# A nanobody against a DUF4440 domain-containing protein

A phenylalanine on one of the target's strands draws several side chains of the nanobody's CDR3 loop around its ring. Nearby lie other aromatic residues, a helical face and a cluster of charges. The target is a DUF4440 domain-containing protein from Alphaproteobacteria, and the sequence may be just one domain of it. Every structure and binding effect described here is a computational prediction, not a measurement.

Target: MKRAFRSASLAALFTLCAASLPALASEQDWSADQQAIADLLSNGPMGIETDFEAWASEYHDDWTVWFAGQAEPRAKIPHMQLVRDYIDGGARVVSYEAEFADIAVLGDTALARFNATEALMEADGTPRTVRYAGTDYLVRVDGAWKVRATTVAFLPEDAEE

Starting nanobody: QVKLEESGGGLVQAGGSLRLSCAASGRTFSVNAMGWFRQTPGKERELVAAIYLKTGYTHYADSVKGRFTISRDNAKSTVYLQMNSLKPEDTAVYYCAAFLYGPYIIYWGPGTQVTVSS

The two are predicted to dock like this:
Amino acid sequence: MKRAFRSASLAALFTLCAASLPALASEQDWSADQQAIADLLSNGPMGIETDFEAWASEYHDDWTVWFAGQAEPRAKIPHMQLVRDYIDGGARVVSYEAEFADIAVLGDTALARFNATEALMEADGTPRTVRYAGTDYLVRVDGAWKVRATTVAFLPEDAEE
Amino acid sequence: QVKLEESGGGLVQAGGSLRLSCAASGRTFSVNAMGWFRQTPGKERELVAAIYLKTGYTHYADSVKGRFTISRDNAKSTVYLQMNSLKPEDTAVYYCAAFLYGPYIIYWGPGTQVTVSS
Repeated sequence: MKRAFRSASLAALFTLCAASLPALASEQDWSADQQAIADLLSNGPMGIETDFEAWASEYHDDWTVWFAGQAEPRAKIPHMQLVRDYIDGGARVVSYEAEFADIAVLGDTALARFNATEALMEADGTPRTVRYAGTDYLVRVDGAWKVRATTVAFLPEDAEE
Repeated sequence: QVKLEESGGGLVQAGGSLRLSCAASGRTFSVNAMGWFRQTPGKERELVAAIYLKTGYTHYADSVKGRFTISRDNAKSTVYLQMNSLKPEDTAVYYCAAFLYGPYIIYWGPGTQVTVSS
């Protein structure tokens, strides 16, 4: 199994895979607002280990996240604490890829729908891939887009069973 | 669809010990880690200890390090929290948690009260 995630993987992402980002490989005719939202969401949790606060600031203070199948959504602070505990325990985000299905803008609100793949390294050294469909509801606050509510539906990791 | 059942809570004097148990049932193959959170009235739940079920890797909150030990018995799908040198500050409802998909999906037990008297 190939695990070239060091400089070779990152170099390919910066040099060749920059063209594989949604906006570069097959350019969409997005408005300025659609492009700003795509830029905001394209990195996902990348960089969370070095600048957790920058990542958390993309989310509105009243943000909630609902994972499909759970009884209720989580509020921002409890969820962010769970993520911080996970990273501080030694887990790492190895890579993130999002493919936008659409970005619909209506005035100062927007809805972004996408499929995402996160590659993680667990604190115990176990690699994990998480695939999900995400829906972000966004609002403009003081000229900047913030994620106001998120719904996540996990996709099957492997359908071998 | 993971069900958690806790036991072992109760009243103990400061300096004493308790051992909590949490048995998991249902679709436990997808659970990668289990742990314990605690909550006092009006506060959010805080992580106390966690263990990765496959490897036995452990993580502890700073406030309990050296006093609490988390362990597992995979054959019984059970984790334990040995709590030594208990302090009044440890008084809380203790919740067992099972983690799926990293930190995203969590199943909770009903909670067990631990009360440490001075």

Numbering is sequential along each chain and follows no antibody scheme. That phenylalanine is target F154, and the binder meets it with Y101, Y104 and I105. In CDR1 and CDR2, binder N32, Y52, T55 and Y57 face target E122, A123, D124 and R128, while framework F37 and L47 rest on target L82 and D85. Each candidate carries substitutions in the binder and is compared with the parent, the best design so far.

## The charged edge around target E122 and R128

The candidate N32H+Y101R comes out ahead in the prediction. In CDR1, H32 keeps asparagine's contact with target R128 but drops its hydrogen bond to E122. In CDR3, R101 still lies against target F154, adding a salt bridge to E157 and a hydrogen bond to the L155 backbone. Arginine's long stem and charged tip suit a ring with an acid beside it, although neither substitution is tested alone here. Both are carried forward.

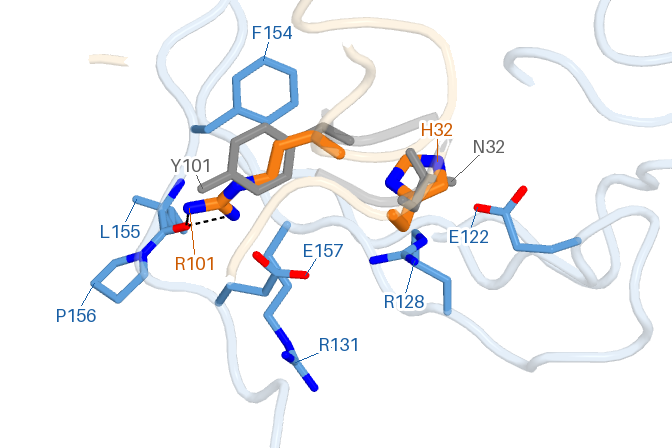
Y101R and N32H, with old side chains in gray, new ones in orange and target residues, including E122, R128, F154 and E157, in blue. These views use one predicted model apiece and draw its polar contacts as dashes; a bond that most other predictions lack is treated as absent in the text.

With H32F+Y52E, the modelled interface deteriorates sharply. No reliable pose emerges, so only the parent's contacts can guide us. There, H32 touches target R128, while Y52 hydrogen-bonds to E122 and covers E122 through D124. A glutamate would put negative charge beside these acids, a plausible cause, though F32 may contribute.

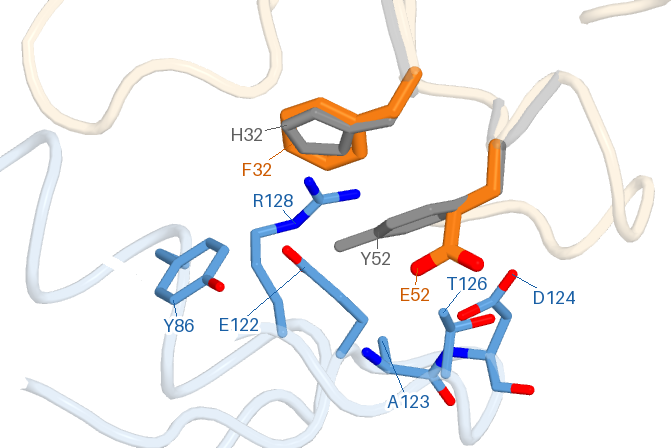
Y52E and H32F laid onto the parent's pose, near target E122, A123, D124 and R128.

Y52T+Y57H+R101N+G102L is far inferior by the score. The short T52 only grazes target D124, and H57 stays against A123 and D124 without tyrosine's hydrogen bond to the G89 backbone. N101 keeps target F154 but loses L155 and E157. L102 gains contact with target Y86 and a backbone hydrogen bond to R128. The losses seem to outweigh those gains, but the blame cannot be divided.

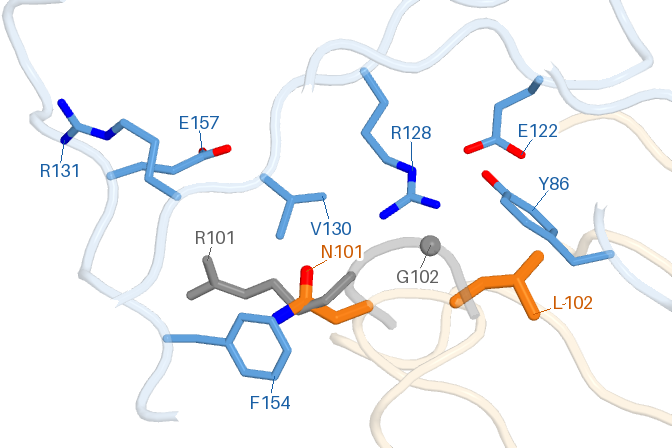
R101N and G102L among target Y86, R128, F154 and E157.

## CDR3 between target Y86 and F154

G102A alone falls far behind in the prediction. The parent's glycine only brushes target Y86, L120, E122 and R128, yet adding a methyl group leaves no dependable pose. Glycine can adopt backbone angles that other residues resist, and the loop may need that freedom.

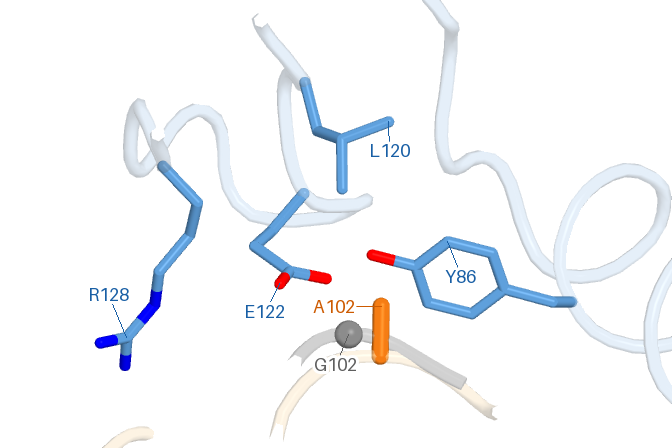
G102A beside target Y86, L120, E122 and R128.

The modelled interface also deteriorates greatly with Y57F+R101K+I106V+Y107E, and the binder cannot be placed with confidence. F57 lacks the hydroxyl available for bonding to target G89, and K101 keeps the charge but lacks arginine's broad hydrogen-bonding tip. V106 shortens a side chain that touched target L82, while E107 replaces a ring that skimmed Q70. Any of these could matter.

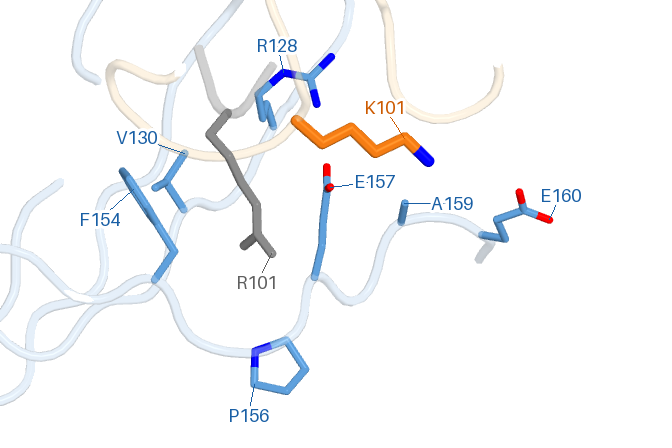
R101K laid onto the parent's pose, near target V130, F154 and E157.

R101I+P103N+Y104F+I106V comes out far behind in the prediction. I101 rests on target V130 and F154 but cannot make arginine's polar bonds. N103 stays on target Y86 and adds hydrogen bonds to R74 and the L82 backbone, at the cost of proline's rigidity. F104 loses the hydrogen bond to target E118 and contact with H79, and V106 lets go of L82. CDR1 and framework contacts also disappear, suggesting a disturbance beyond the loop.

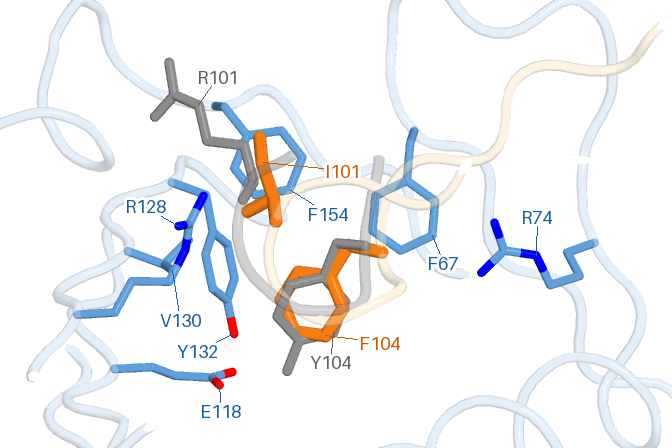
Y104F and R101I near target F67, E118, V130 and F154.

By the score, G102Q is greatly inferior to the parent. Glutamine leaves glycine's surroundings and lies against target F154. Binder P103 moves onto V130 and F154, while R101 loses F154 and its bond to L155. A single substitution thus appears to rearrange its neighbours, again pointing to a role for glycine in loop shape.

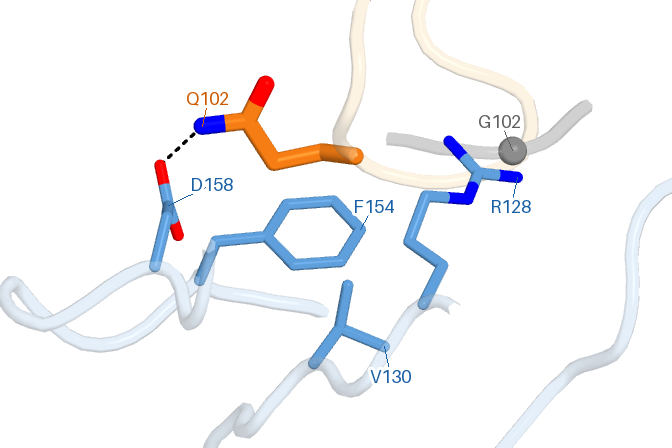
G102Q near target R128, V130 and F154, with the old binder laid onto the new pose.

## The flank at target F67, Q70 and L82

I105L improves the modelled interface. Leucine touches target Q70 and F154, just as isoleucine did. Elsewhere, binder P103 gains target V83 and binder E44 loses P78. The contacts offer no clear explanation, but moving the side-chain branch farther from the backbone may ease the fit against the ring. L105 joins the parent.

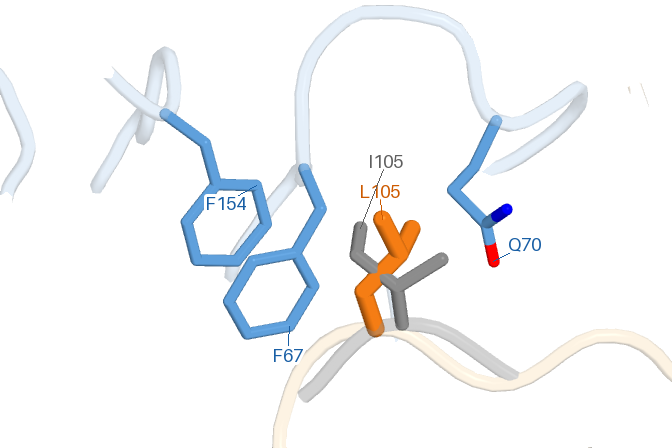
I105L beside target F67, Q70 and F154.

S30G+L100E+I106V+Y107W proves superior by the score. Position 30 has no lasting target contact before or after, and E100 gives up leucine's faint touch on target R128. V106 only grazes target Q70, R74 and L82, and W107 skims G69 and Q70. Binder L105 gains target F67, while P103 loses V83. The benefit may be indirect, through how the loop sits, and no single substitution can claim it. All four are kept.

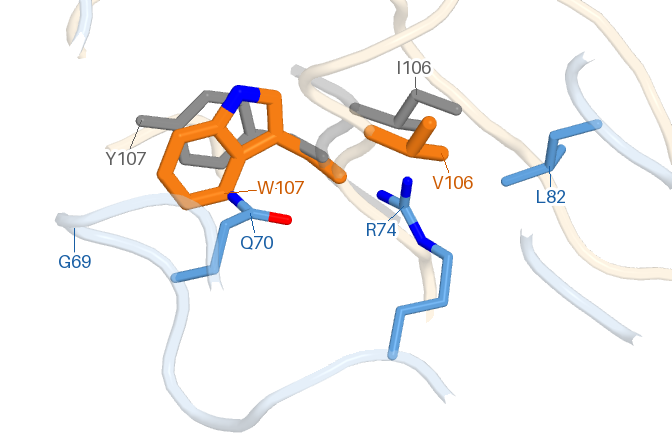
I106V and Y107W near target G69, Q70, R74 and L82.

## The CDR3 turn and its neighbours

Y57D+G102E lands far behind in the prediction, with no trustworthy pose. D57 replaces a ring lying on target A123 and D124, and E102 replaces the glycine near E122. Both introduce negative charge beside target acids, so repulsion is plausible, but losing the glycine could be enough.

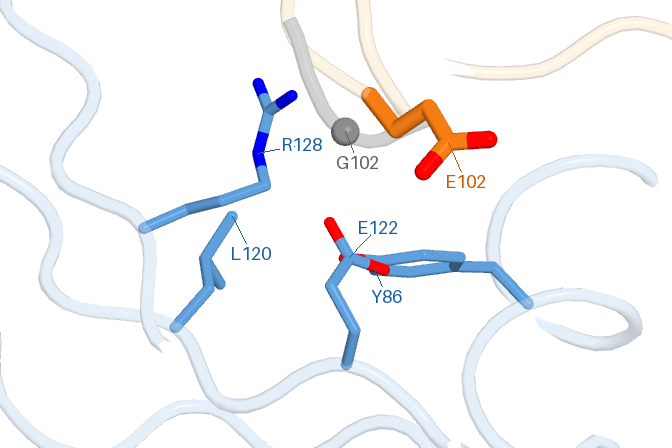
G102E beside target Y86, L120, E122 and R128.

With R101D+V106I, the modelled interface deteriorates. D101 touches target V130 and F154, but the bond to L155 is gone and a like charge now sits near E157 in place of the salt bridge. I106 regains target L82 and makes a backbone hydrogen bond to Q70. Repulsion at 101 is the likelier culprit, though it is not isolated.

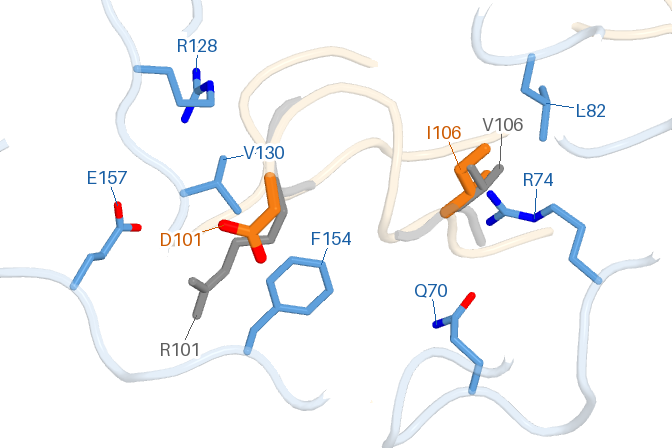
R101D and V106I, with target Q70, L82, F154 and E157.

G102W is inferior by the score. Tryptophan lies against target Y86 and bonds through its backbone to R128, and binder P103 and W108 gain contact with L82. However, binder H32 loses target R128, R101 loses its bond to L155, and Y104 loses its packing against E118. This large residue costs less than alanine did, so crowding alone is a poor explanation. Its new contacts may partly offset an altered loop.

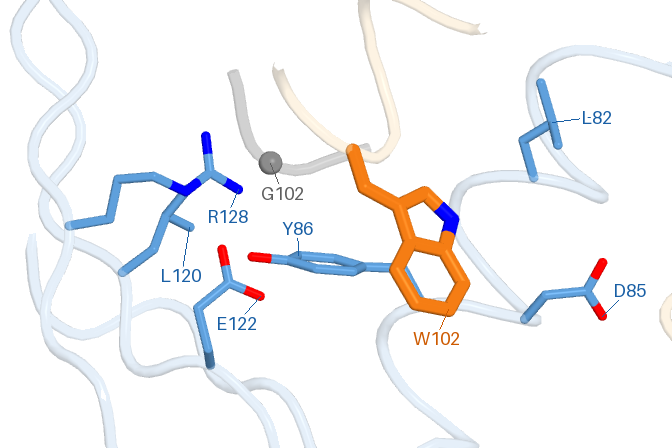
G102W among target L82, Y86, E122 and R128.

The candidate G102R comes out far behind in the prediction and yields no reliable pose. Arginine could in principle pair with target E122, which the glycine brushed, but target R128 is close too. Since neutral replacements also fare poorly, the loss of glycine probably matters more than the charge.

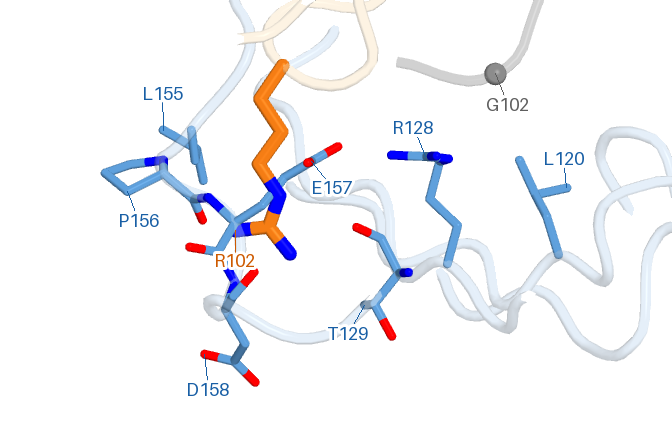
G102R laid onto the parent's pose, near target L120, R128 and E157.

## The aromatic patch around target F154

R101Y leaves the modelled interface about level, and the parent keeps arginine. The restored tyrosine lies on target V130 and F154 without the bonds to L155 and E157, and binder L105 loses F67. The salt bridge is therefore dispensable in this background, perhaps because ring packing compensates. That cautions against crediting the earlier N32H+Y101R gain to arginine alone.

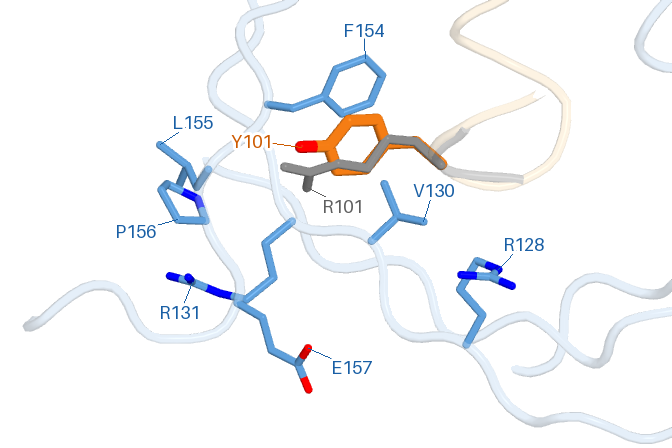
R101Y near target V130, F154, L155 and E157.

H32K+T55H+Y104E+V106M is far inferior by the score, and the binder adopts a different pose. K32 moves from target R128 to T129, H55 bonds to S95 in place of D124, and M106 has no stable contact. E104 forms a salt bridge with target R128, abandoning tyrosine's place against F67, H79, E118 and F154. Putting an acid into that largely aromatic pocket beside E118 may be what dislodges the binder, though the other substitutions could share responsibility.

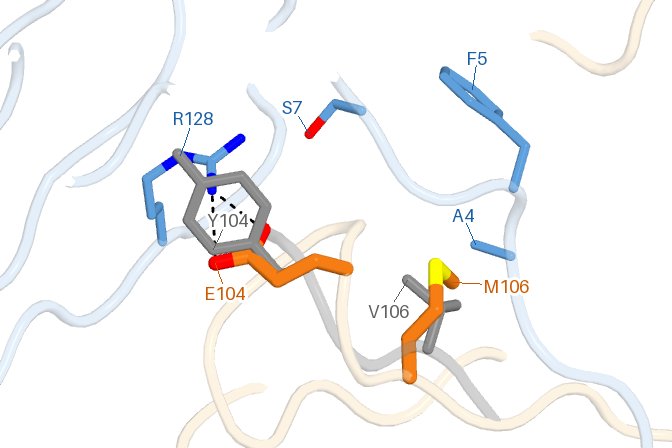
Y104E and V106M, with target A4, F5, S7 and R128 and the old binder laid onto the new pose.

Y104W comes out roughly even in the prediction and is not carried forward. Tryptophan keeps tyrosine's contacts with target F67, H79, E118 and F154, along with the hydrogen bonds to E118 and R74. It also reaches target V83, while binder L105 loses F67. The pocket seems to accept either ring, each of which carries a hydrogen-bond donor.

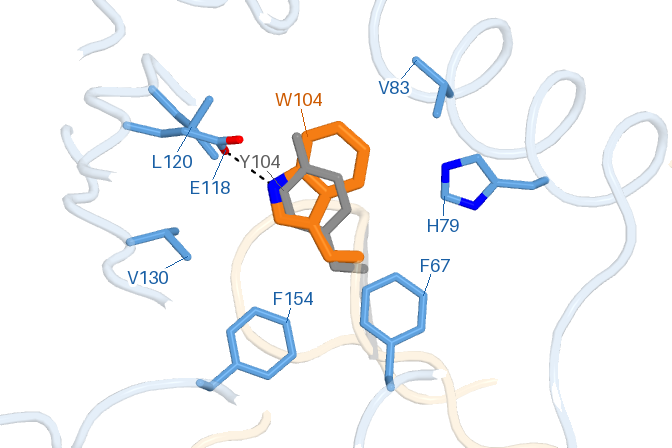
Y104W among target F67, H79, V83, E118 and F154.

## What this target wants from a binder

The best design is S30G+N32H+L100E+Y101R+I105L+I106V+Y107W. It comes out far ahead of the start in the prediction, with a confidently modelled interface.

Final nanobody: QVKLEESGGGLVQAGGSLRLSCAASGRTFGVHAMGWFRQTPGKERELVAAIYLKTGYTHYADSVKGRFTISRDNAKSTVYLQMNSLKPEDTAVYYCAAFERGPYLVWWGPGTQVTVSS

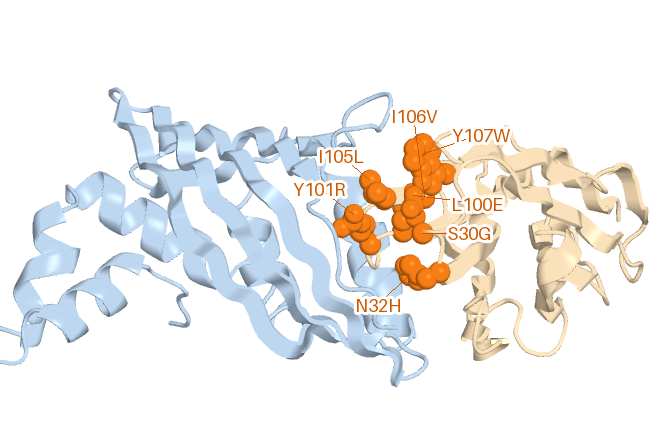
The final complex, with the target in pale blue, the binder in pale orange and side chains that differ from the start as orange spheres.

The predictions favor a CDR3 that surrounds target F154. Binder position 101 does equally well with arginine, reaching target E157, or tyrosine, lying on V130. Position 104 suits tyrosine or tryptophan, which packs against target F67 and F154 and bonds to E118. Leucine is preferred to isoleucine at 105. Glycine at 102 is the clearest requirement, since every replacement tried alone does worse, and P103 beside it rests on target Y86.

Outside CDR3, the favored design keeps H32 on target R128, and Y52, T55 and Y57 along target E122 through D124, offering rings and neutral hydrogen-bonding groups. Framework F37 and L47 cover target L82 and D85. The evidence here is weaker, because these positions change only in combination or not at all.

The predictions discourage any side chain at 102 and, more tentatively, acids at binder 52, 57, 101 or 104, each of which faces a target acid. Added contacts are not enough if the loop loses its arrangement in making them.